# Designing a minibinder against aminoglycoside 6-adenylyltransferase

The target was aminoglycoside 6-adenylyltransferase from the Terrabacteria group, an enzyme of antibiotic resistance.

Target sequence, possibly a single domain: MRSEQEMLELIVHTAKDNDHIRAAMINGSRVNPNAQRDIFQDFDIIYFVTDIDSFTNDHTWIERFGEIMILQMPEAMGDPPATNDGHFAYLMQFMDGNRIDLTLFSLAKLSEF

Starting minibinder, 75 residues: SFHFDDFGLDSDDILIVAIRSQLLQFAESEEEAEALRQASIEQVKRYLRKYADDDGDIFLDQEDAKDIVRELKNQ

Predicted complex (target, then binder):
Amino acid sequence: MRSEQEMLELIVHTAKDNDHIRAAMINGSRVNPNAQRDIFQDFDIIYFVTDIDSFTNDHTWIERFGEIMILQMPEAMGDPPATNDGHFAYLMQFMDGNRIDLTLFSLAKLSEF
Amino acid sequence: SFHFDDFGLDSDDILIVAIRSQLLQFAESEEEAEALRQASIEQVKRYLRKYADDDGDIFLDQEDAKDIVRELKNQ
Repeated sequence: MRSEQEMLELIVHTAKDNDHIRAAMINGSRVNPNAQRDIFQDFDIIYFVTDIDSFTNDHTWIERFGEIMILQMPEAMGDPPATNDGHFAYLMQFMDGNRIDLTLFSLAKLSEF
Repeated sequence: SFHFDDFGLDSDDILIVAIRSQLLQFAESEEEAEALRQASIEQVKRYLRKYADDDGDIFLDQEDAKDIVRELKNQ
């Protein structure tokens, strides 16, 4: 299982490698407060992005975060599916027990007013 | 109709507004939340500058965000 530090470095490097990502807010890992050593780590991340479509036109970019067991994309899964409203979530459960809940927050929607 | 550009907002100001909207989840009291809601773009930008990298991109962990909100309340 990847460590907290390895996950944080991956999250930060992903943001730095992509010019469409202008800021990141990282709500640090929540090691289970009720267990001494929890093998599951949760990361809540916001990437502030210039536009969502550069990410959501091809979801495979998230594979750099690791081997995904379960992927949920609430905005794509609704009935009817939500249109792009300035945010898009990738809820990723990894094979190693880590979890990333990533929200893309669009700067482009603010500029359109 | 209005556009943000018509109010003199640029891409950096838009980023600050977006970050401010998301800092609210790190407020630990109603006083902190209200101070954040009342904060101007310039007030928030002043506290965010130390978290910017060489390209001007801003990286915050949760302790950074809590510190910013606390500093905004105490100014």

The site centred on the target's strand from R22 to N27. Target I46, F48, F105, L107 and L110 formed a hydrophobic surface on one side, and a helix bearing V12, A15 and K16 lay on the other. The binder laid its first helix on the hydrophobic surface and paired its own strand, I58 to L60, with the target's.

All structures and outcomes here were computed by prediction, and none was measured in an assay. Each variant was compared with the baseline, meaning the best design up to that point.

## L60W/D61E

Applied to the starting binder, L60W/D61E was predicted to be highly detrimental to binding. Binder L60 had made backbone hydrogen bonds with target A24 and I26 and rested against M25, while binder D61 only grazed target I26. The variant could not be placed reliably. Tryptophan may have crowded the paired strands, but the two substitutions were not separated.

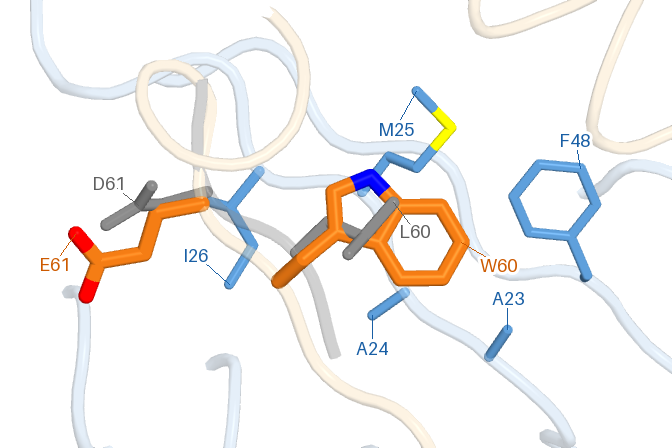
L60W/D61E on the baseline pose near target A24, M25 and I26, with old side chains gray, new ones orange and target residues blue. Here and below, any dashes link polar atoms that lie close in one sampled model; some don't hold up in repeat predictions, and the text doesn't count them.

## H3F

Relative to the baseline, H3F left the predicted association essentially unchanged. This binder loop position made no lasting contact with the target as either histidine or phenylalanine.

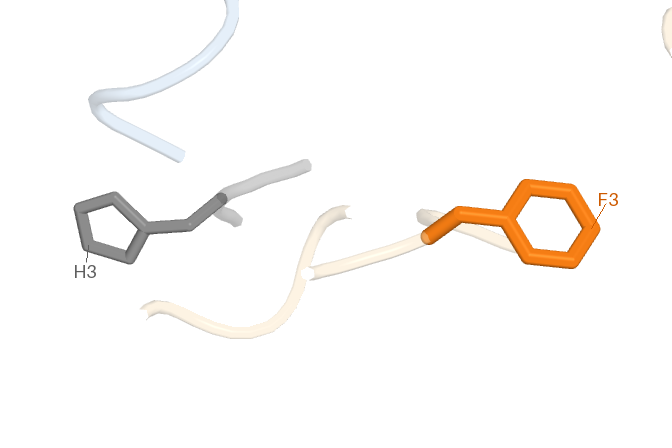
H3F, with the old binder laid onto the new pose and no target residue close enough to draw.

## H3I

All told, the H3I variant was expected to bind far more weakly. Isoleucine also stayed clear of the target, so the contacts did not explain the loss.

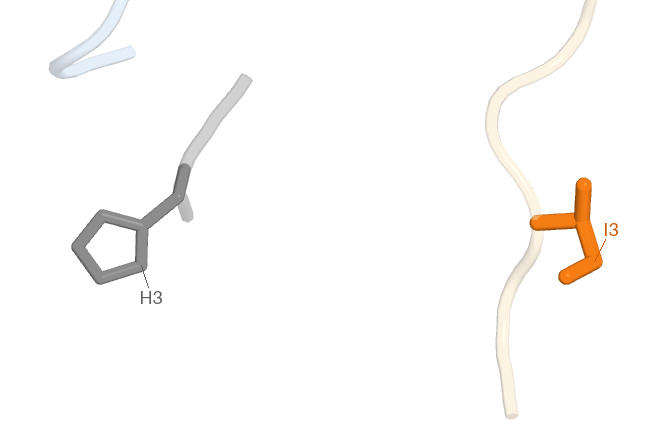
H3I, with the old binder laid onto the new pose and no target residue within drawing range.

## A65R

The binder with A65R was a weaker predicted hit than the baseline. In the binder's fourth helix, A65 had only brushed target M25. Arginine lay against M25 and hydrogen-bonded to target N27, while binder F26 exchanged its contact with target M25 for one with I46. The long side chain may have displaced a useful neighbour, offsetting its own new contacts.

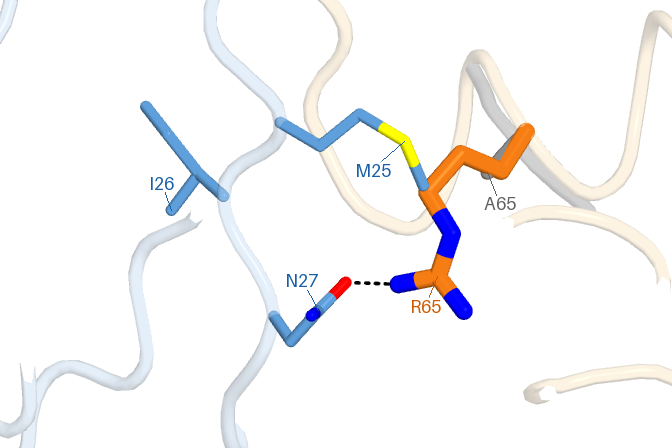
A65R beside target M25, I26 and N27.

## F59W

According to the prediction, F59W made the binder worse at holding the target. From the binder's strand, F59 had nestled against target V12, A15, K16 and A24. Tryptophan kept all but V12. Its larger ring system may have fitted poorly between the target's helix and strand.

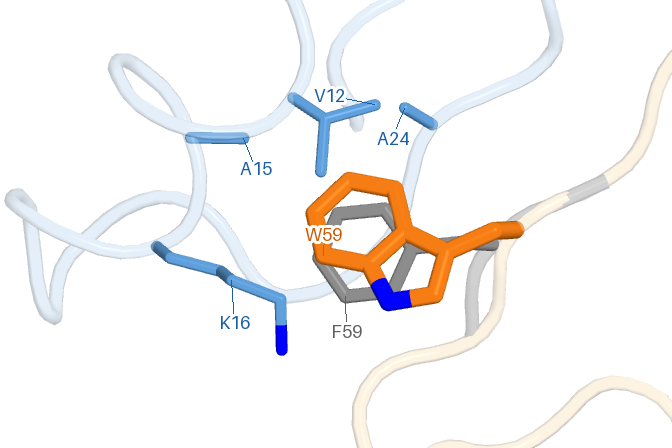
F59W among target V12, A15, K16 and A24.

## H3W

H3W was predicted to be detrimental to binding. Like the other residues at binder position 3, tryptophan found no consistent partner on the target. The differing outcomes here had no explanation in the contacts.

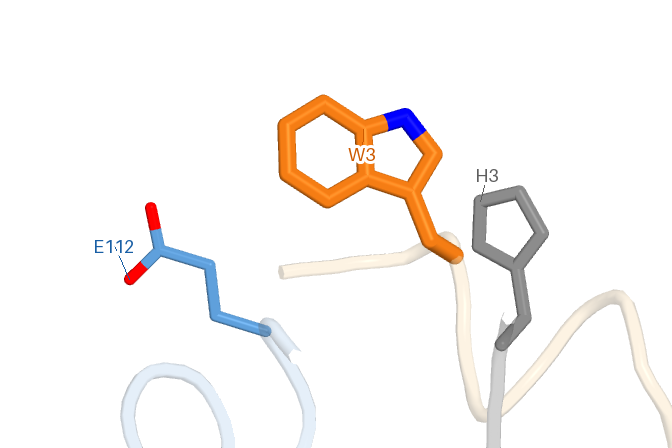
H3W near target E112, with the old binder laid onto the new pose.

## F4W/F59L

Relative to the baseline, F4W/F59L weakened the modelled association. Binder F4, in a loop, had covered target L110, S111 and F113, whereas tryptophan just reached S111. Leucine at binder position 59 only skimmed target V12, K16 and A24, and binder I58 lost its backbone hydrogen bond with target R22. Packing thinned at both positions, so either substitution could have been responsible.

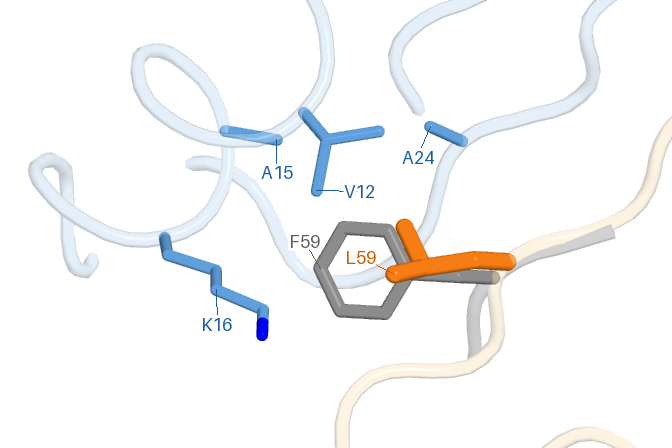
The F59L substitution with target V12, A15, K16 and A24.

## I58F

The I58F variant was expected to bind more weakly. Both residues made backbone hydrogen bonds from the binder's strand to target R22 and A24, so the contacts gave no reason. Isoleucine's branched side chain suits strands and may have supported the local structure better.

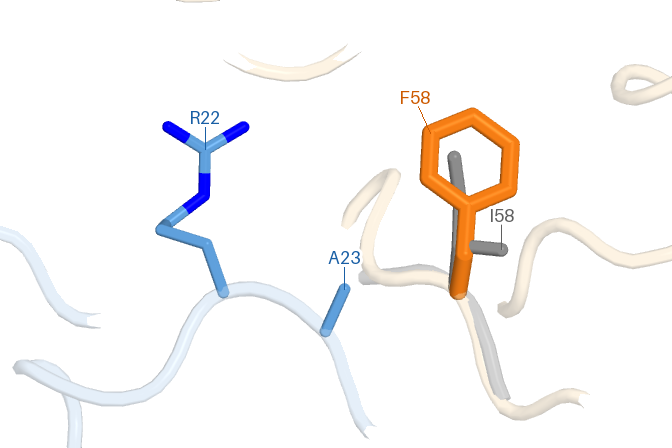
I58F next to target R22 and A23.

## D12L

With D12L, the binder was a weaker predicted hit. D12, in the binder's first helix, had formed a salt bridge with target R22. Uncharged leucine could not replace it and found no other stable contact, which suggested that the charge pair was useful.

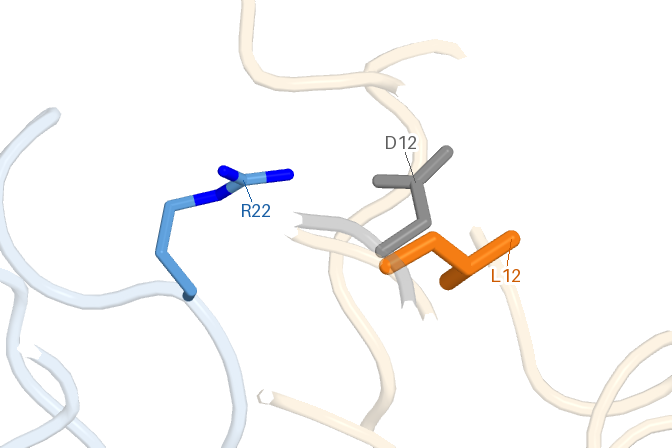
D12L opposite target R22.

## L60Q

In the prediction, L60Q made the binder worse at holding the target. Glutamine kept the backbone bonds to target A24 and I26 but gave up leucine's packing against M25. Binder I58 gained contact with target A23 and lost its backbone bond to R22, while binder D55 and D57 gained salt bridges with target K16. Those charge pairs apparently could not compensate for poorer hydrophobic packing and strand pairing.

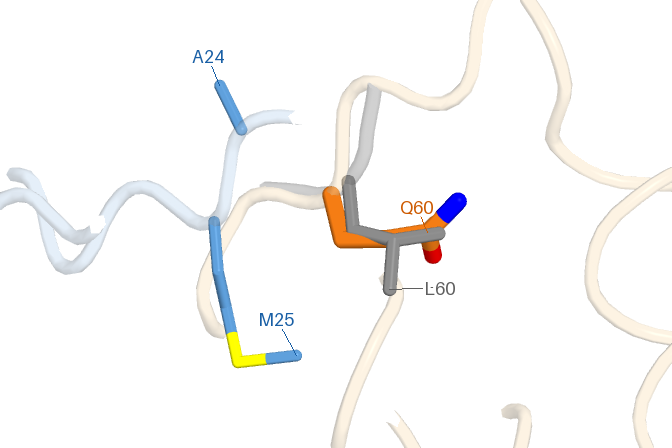
L60Q alongside target A24 and M25.

## F59M

F59M was predicted to be roughly neutral for binding. Methionine retained contact with target A15, K16 and A24 but not V12, just as tryptophan had. Losing V12 was therefore unlikely to explain the F59W result alone. A flexible hydrophobic chain may have adapted where a bulky, rigid one could not.

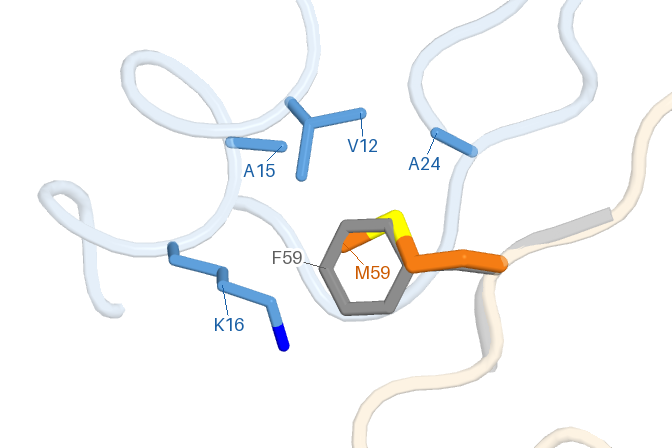
F59M among target V12, A15, K16 and A24.

## I19W

Relative to the baseline, I19W greatly weakened the predicted association. I19, in the binder's first helix, had rested on target F48. With tryptophan, no trustworthy binding arrangement emerged, perhaps because there was too little room between helix and target.

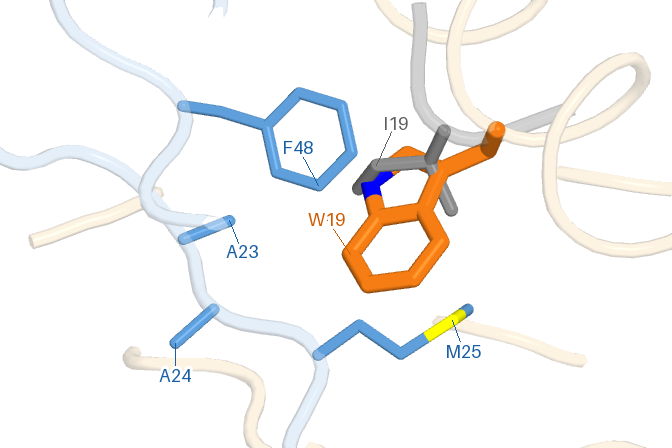
I19W near target A23, A24, M25 and F48.

## I19N

All told, the I19N variant was expected to bind much more weakly. Its placement was also uncertain, so no new contacts could be read. Asparagine is polar and would poorly replace isoleucine against the ring of target F48. Together, the two variants suggested that both size and hydrophobicity mattered here.

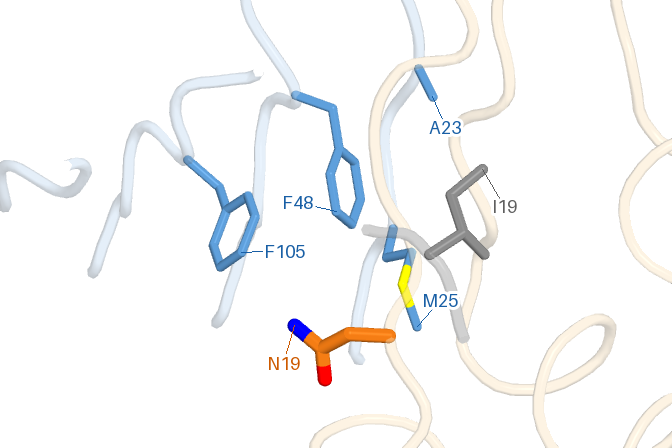
I19N on the baseline pose near target A23, M25, F48 and F105.

## A18Y

The binder with A18Y was a far weaker predicted hit. Alanine in the binder's first helix had sat against target F48 and F105. Tyrosine kept both and reached target L110 and F113, but binder I14 lost contact with target L107, and binder Q22 with target F105. The ring probably acted as a wedge where alanine had let the helix lie close.

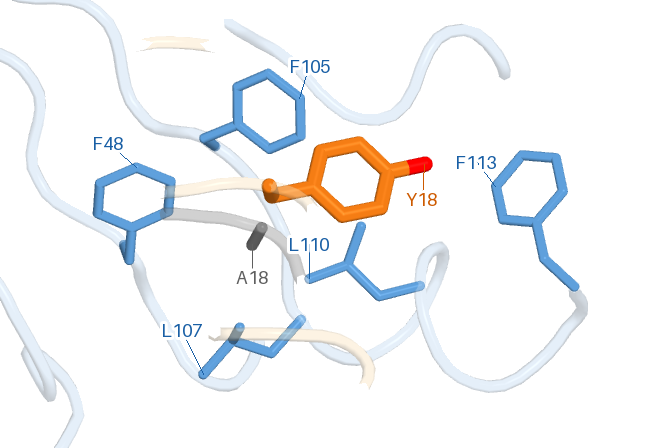
A18Y against target F48, F105, L107, L110 and F113.

## I58P

According to the prediction, I58P made the binder much worse at holding the target. Proline kept the backbone bond with target A24 and touched A23, but the bond with R22 disappeared. Binder D53 also came against target K16. Proline has no backbone NH to donate and restricts backbone geometry, which probably disrupted the strand pairing.

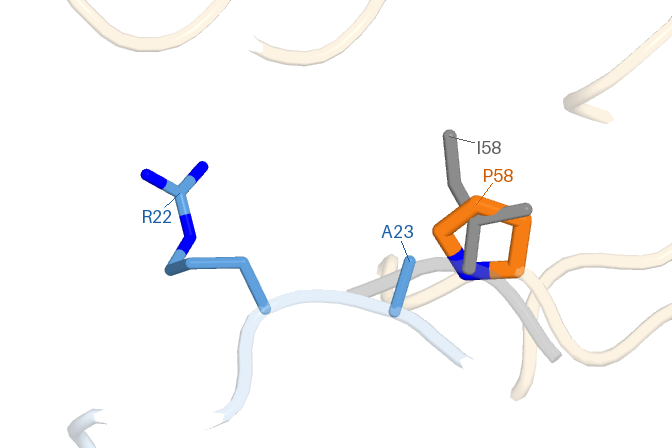
I58P next to target R22 and A23.

## I58M/L60D

I58M/L60D was predicted to be strongly detrimental to binding. The original binder residues had bonded to the backbone of target R22, A24 and I26, but the variant yielded no dependable complex. Aspartate is a poor strand former and an unlikely partner for hydrophobic target M25, although its effect was not isolated from that of I58M.

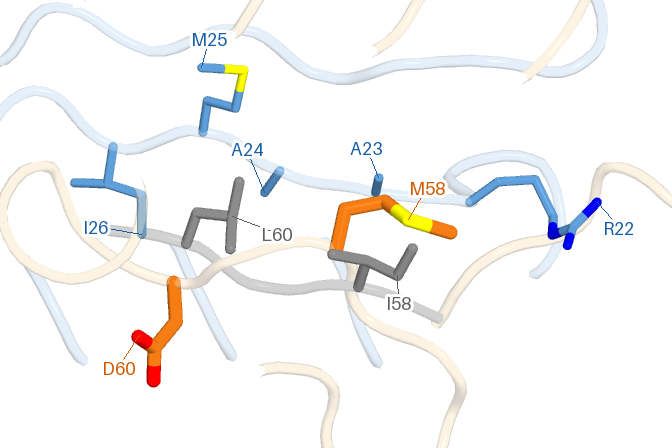
I58M/L60D on the baseline pose along target R22 to I26.

## I14A/F26Y

Relative to the baseline, I14A/F26Y strengthened the predicted association. Both positions lay in the binder's first helix. I14 had pressed against target L107, L110 and S111, whereas alanine only lightly met L107 and L110. Tyrosine kept phenylalanine's contacts with target M25 and N27 and added a hydrogen bond to N27.

The new polar contact may have helped, or the smaller residue may have let the helix settle, but neither substitution was tried alone. Both were carried forward in the new baseline.

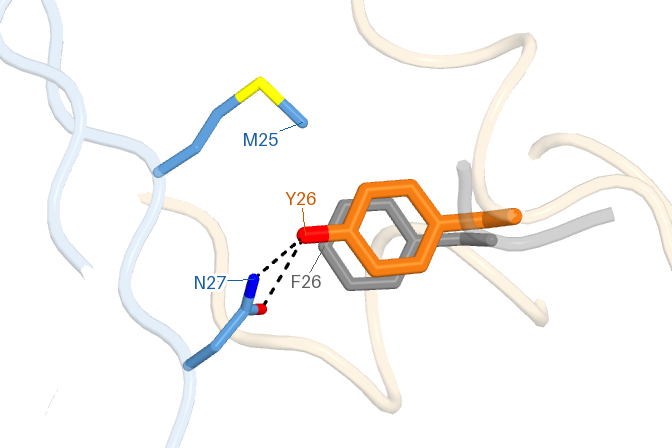
The F26Y substitution beside target M25 and N27.

## D57K

Added to I14A/F26Y, D57K gave a variant expected to bind more strongly, and it was kept. In the binder loop before the strand, D57 had lain against target R22 and formed a salt bridge with it. Lysine instead hydrogen-bonded to the backbone of target A15, N18 and I21 while packing against K16 and R22. Binder D53 gained a salt bridge with target K16, and binder Q62 lost its backbone bond with target I26.

Carbonyl oxygens exposed at the end of a helix and in the following loop make good partners for lysine's ammonium group. That fit probably outweighed the lost contacts, especially since binder D12 still paired with target R22.

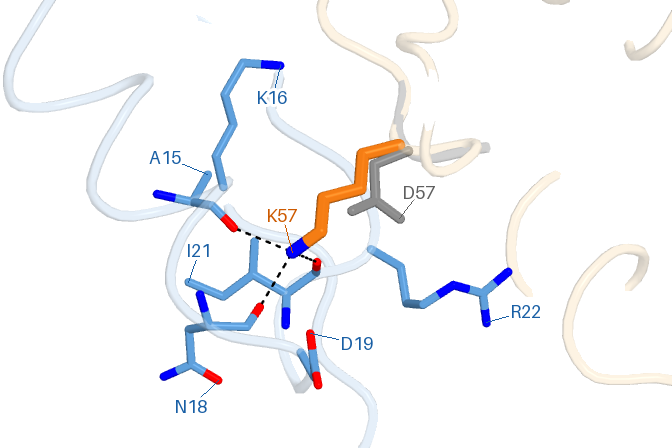
D57K with target A15, K16, N18, D19, I21 and R22.

## The resulting design

The best design overall carried I14A/F26Y/D57K. It was predicted to bind far better than the starting binder, and its interface was modelled with confidence.

Final sequence: SFHFDDFGLDSDDALIVAIRSQLLQYAESEEEAEALRQASIEQVKRYLRKYADDDGKIFLDQEDAKDIVRELKNQ

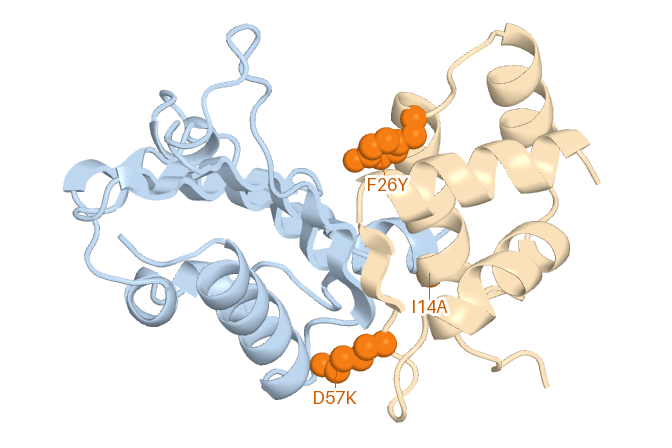
The final complex, with the target pale blue, the binder pale orange and the side chains that differ from the start as orange spheres.

## What the target wants from a binder

The predictions favored an intact binder strand, with I58 and L60 hydrogen-bonded to the backbone of target R22, A24 and I26. Isoleucine was preferred at binder position 58, and leucine at 60, against target M25. Position 59 accepted phenylalanine or methionine against target A15, K16 and A24.

They also favored a close-lying binder helix, with small A18 and medium-sized, hydrophobic I19 against target F48. Binder L15, V17 and Q22 completed this surface, though they were never varied. Around it, the preferred polar contacts were binder D12 with target R22, binder K57 with the backbone of target A15, N18 and I21, and the accompanying bridge from binder D53 to target K16. Binder Y26, bonded to target N27, was favored in combination with A14.

The predictions disfavored larger aromatics at binder positions 18, 19, 58 and 59, polar replacements at 19 and 60, proline at 58, leucine at 12 and arginine at 65. Isoleucine and tryptophan at position 3 also fared poorly, for reasons unknown. Added contacts were no guarantee of better predicted binding, particularly when they came at the expense of the helix's fit or the strand pairing.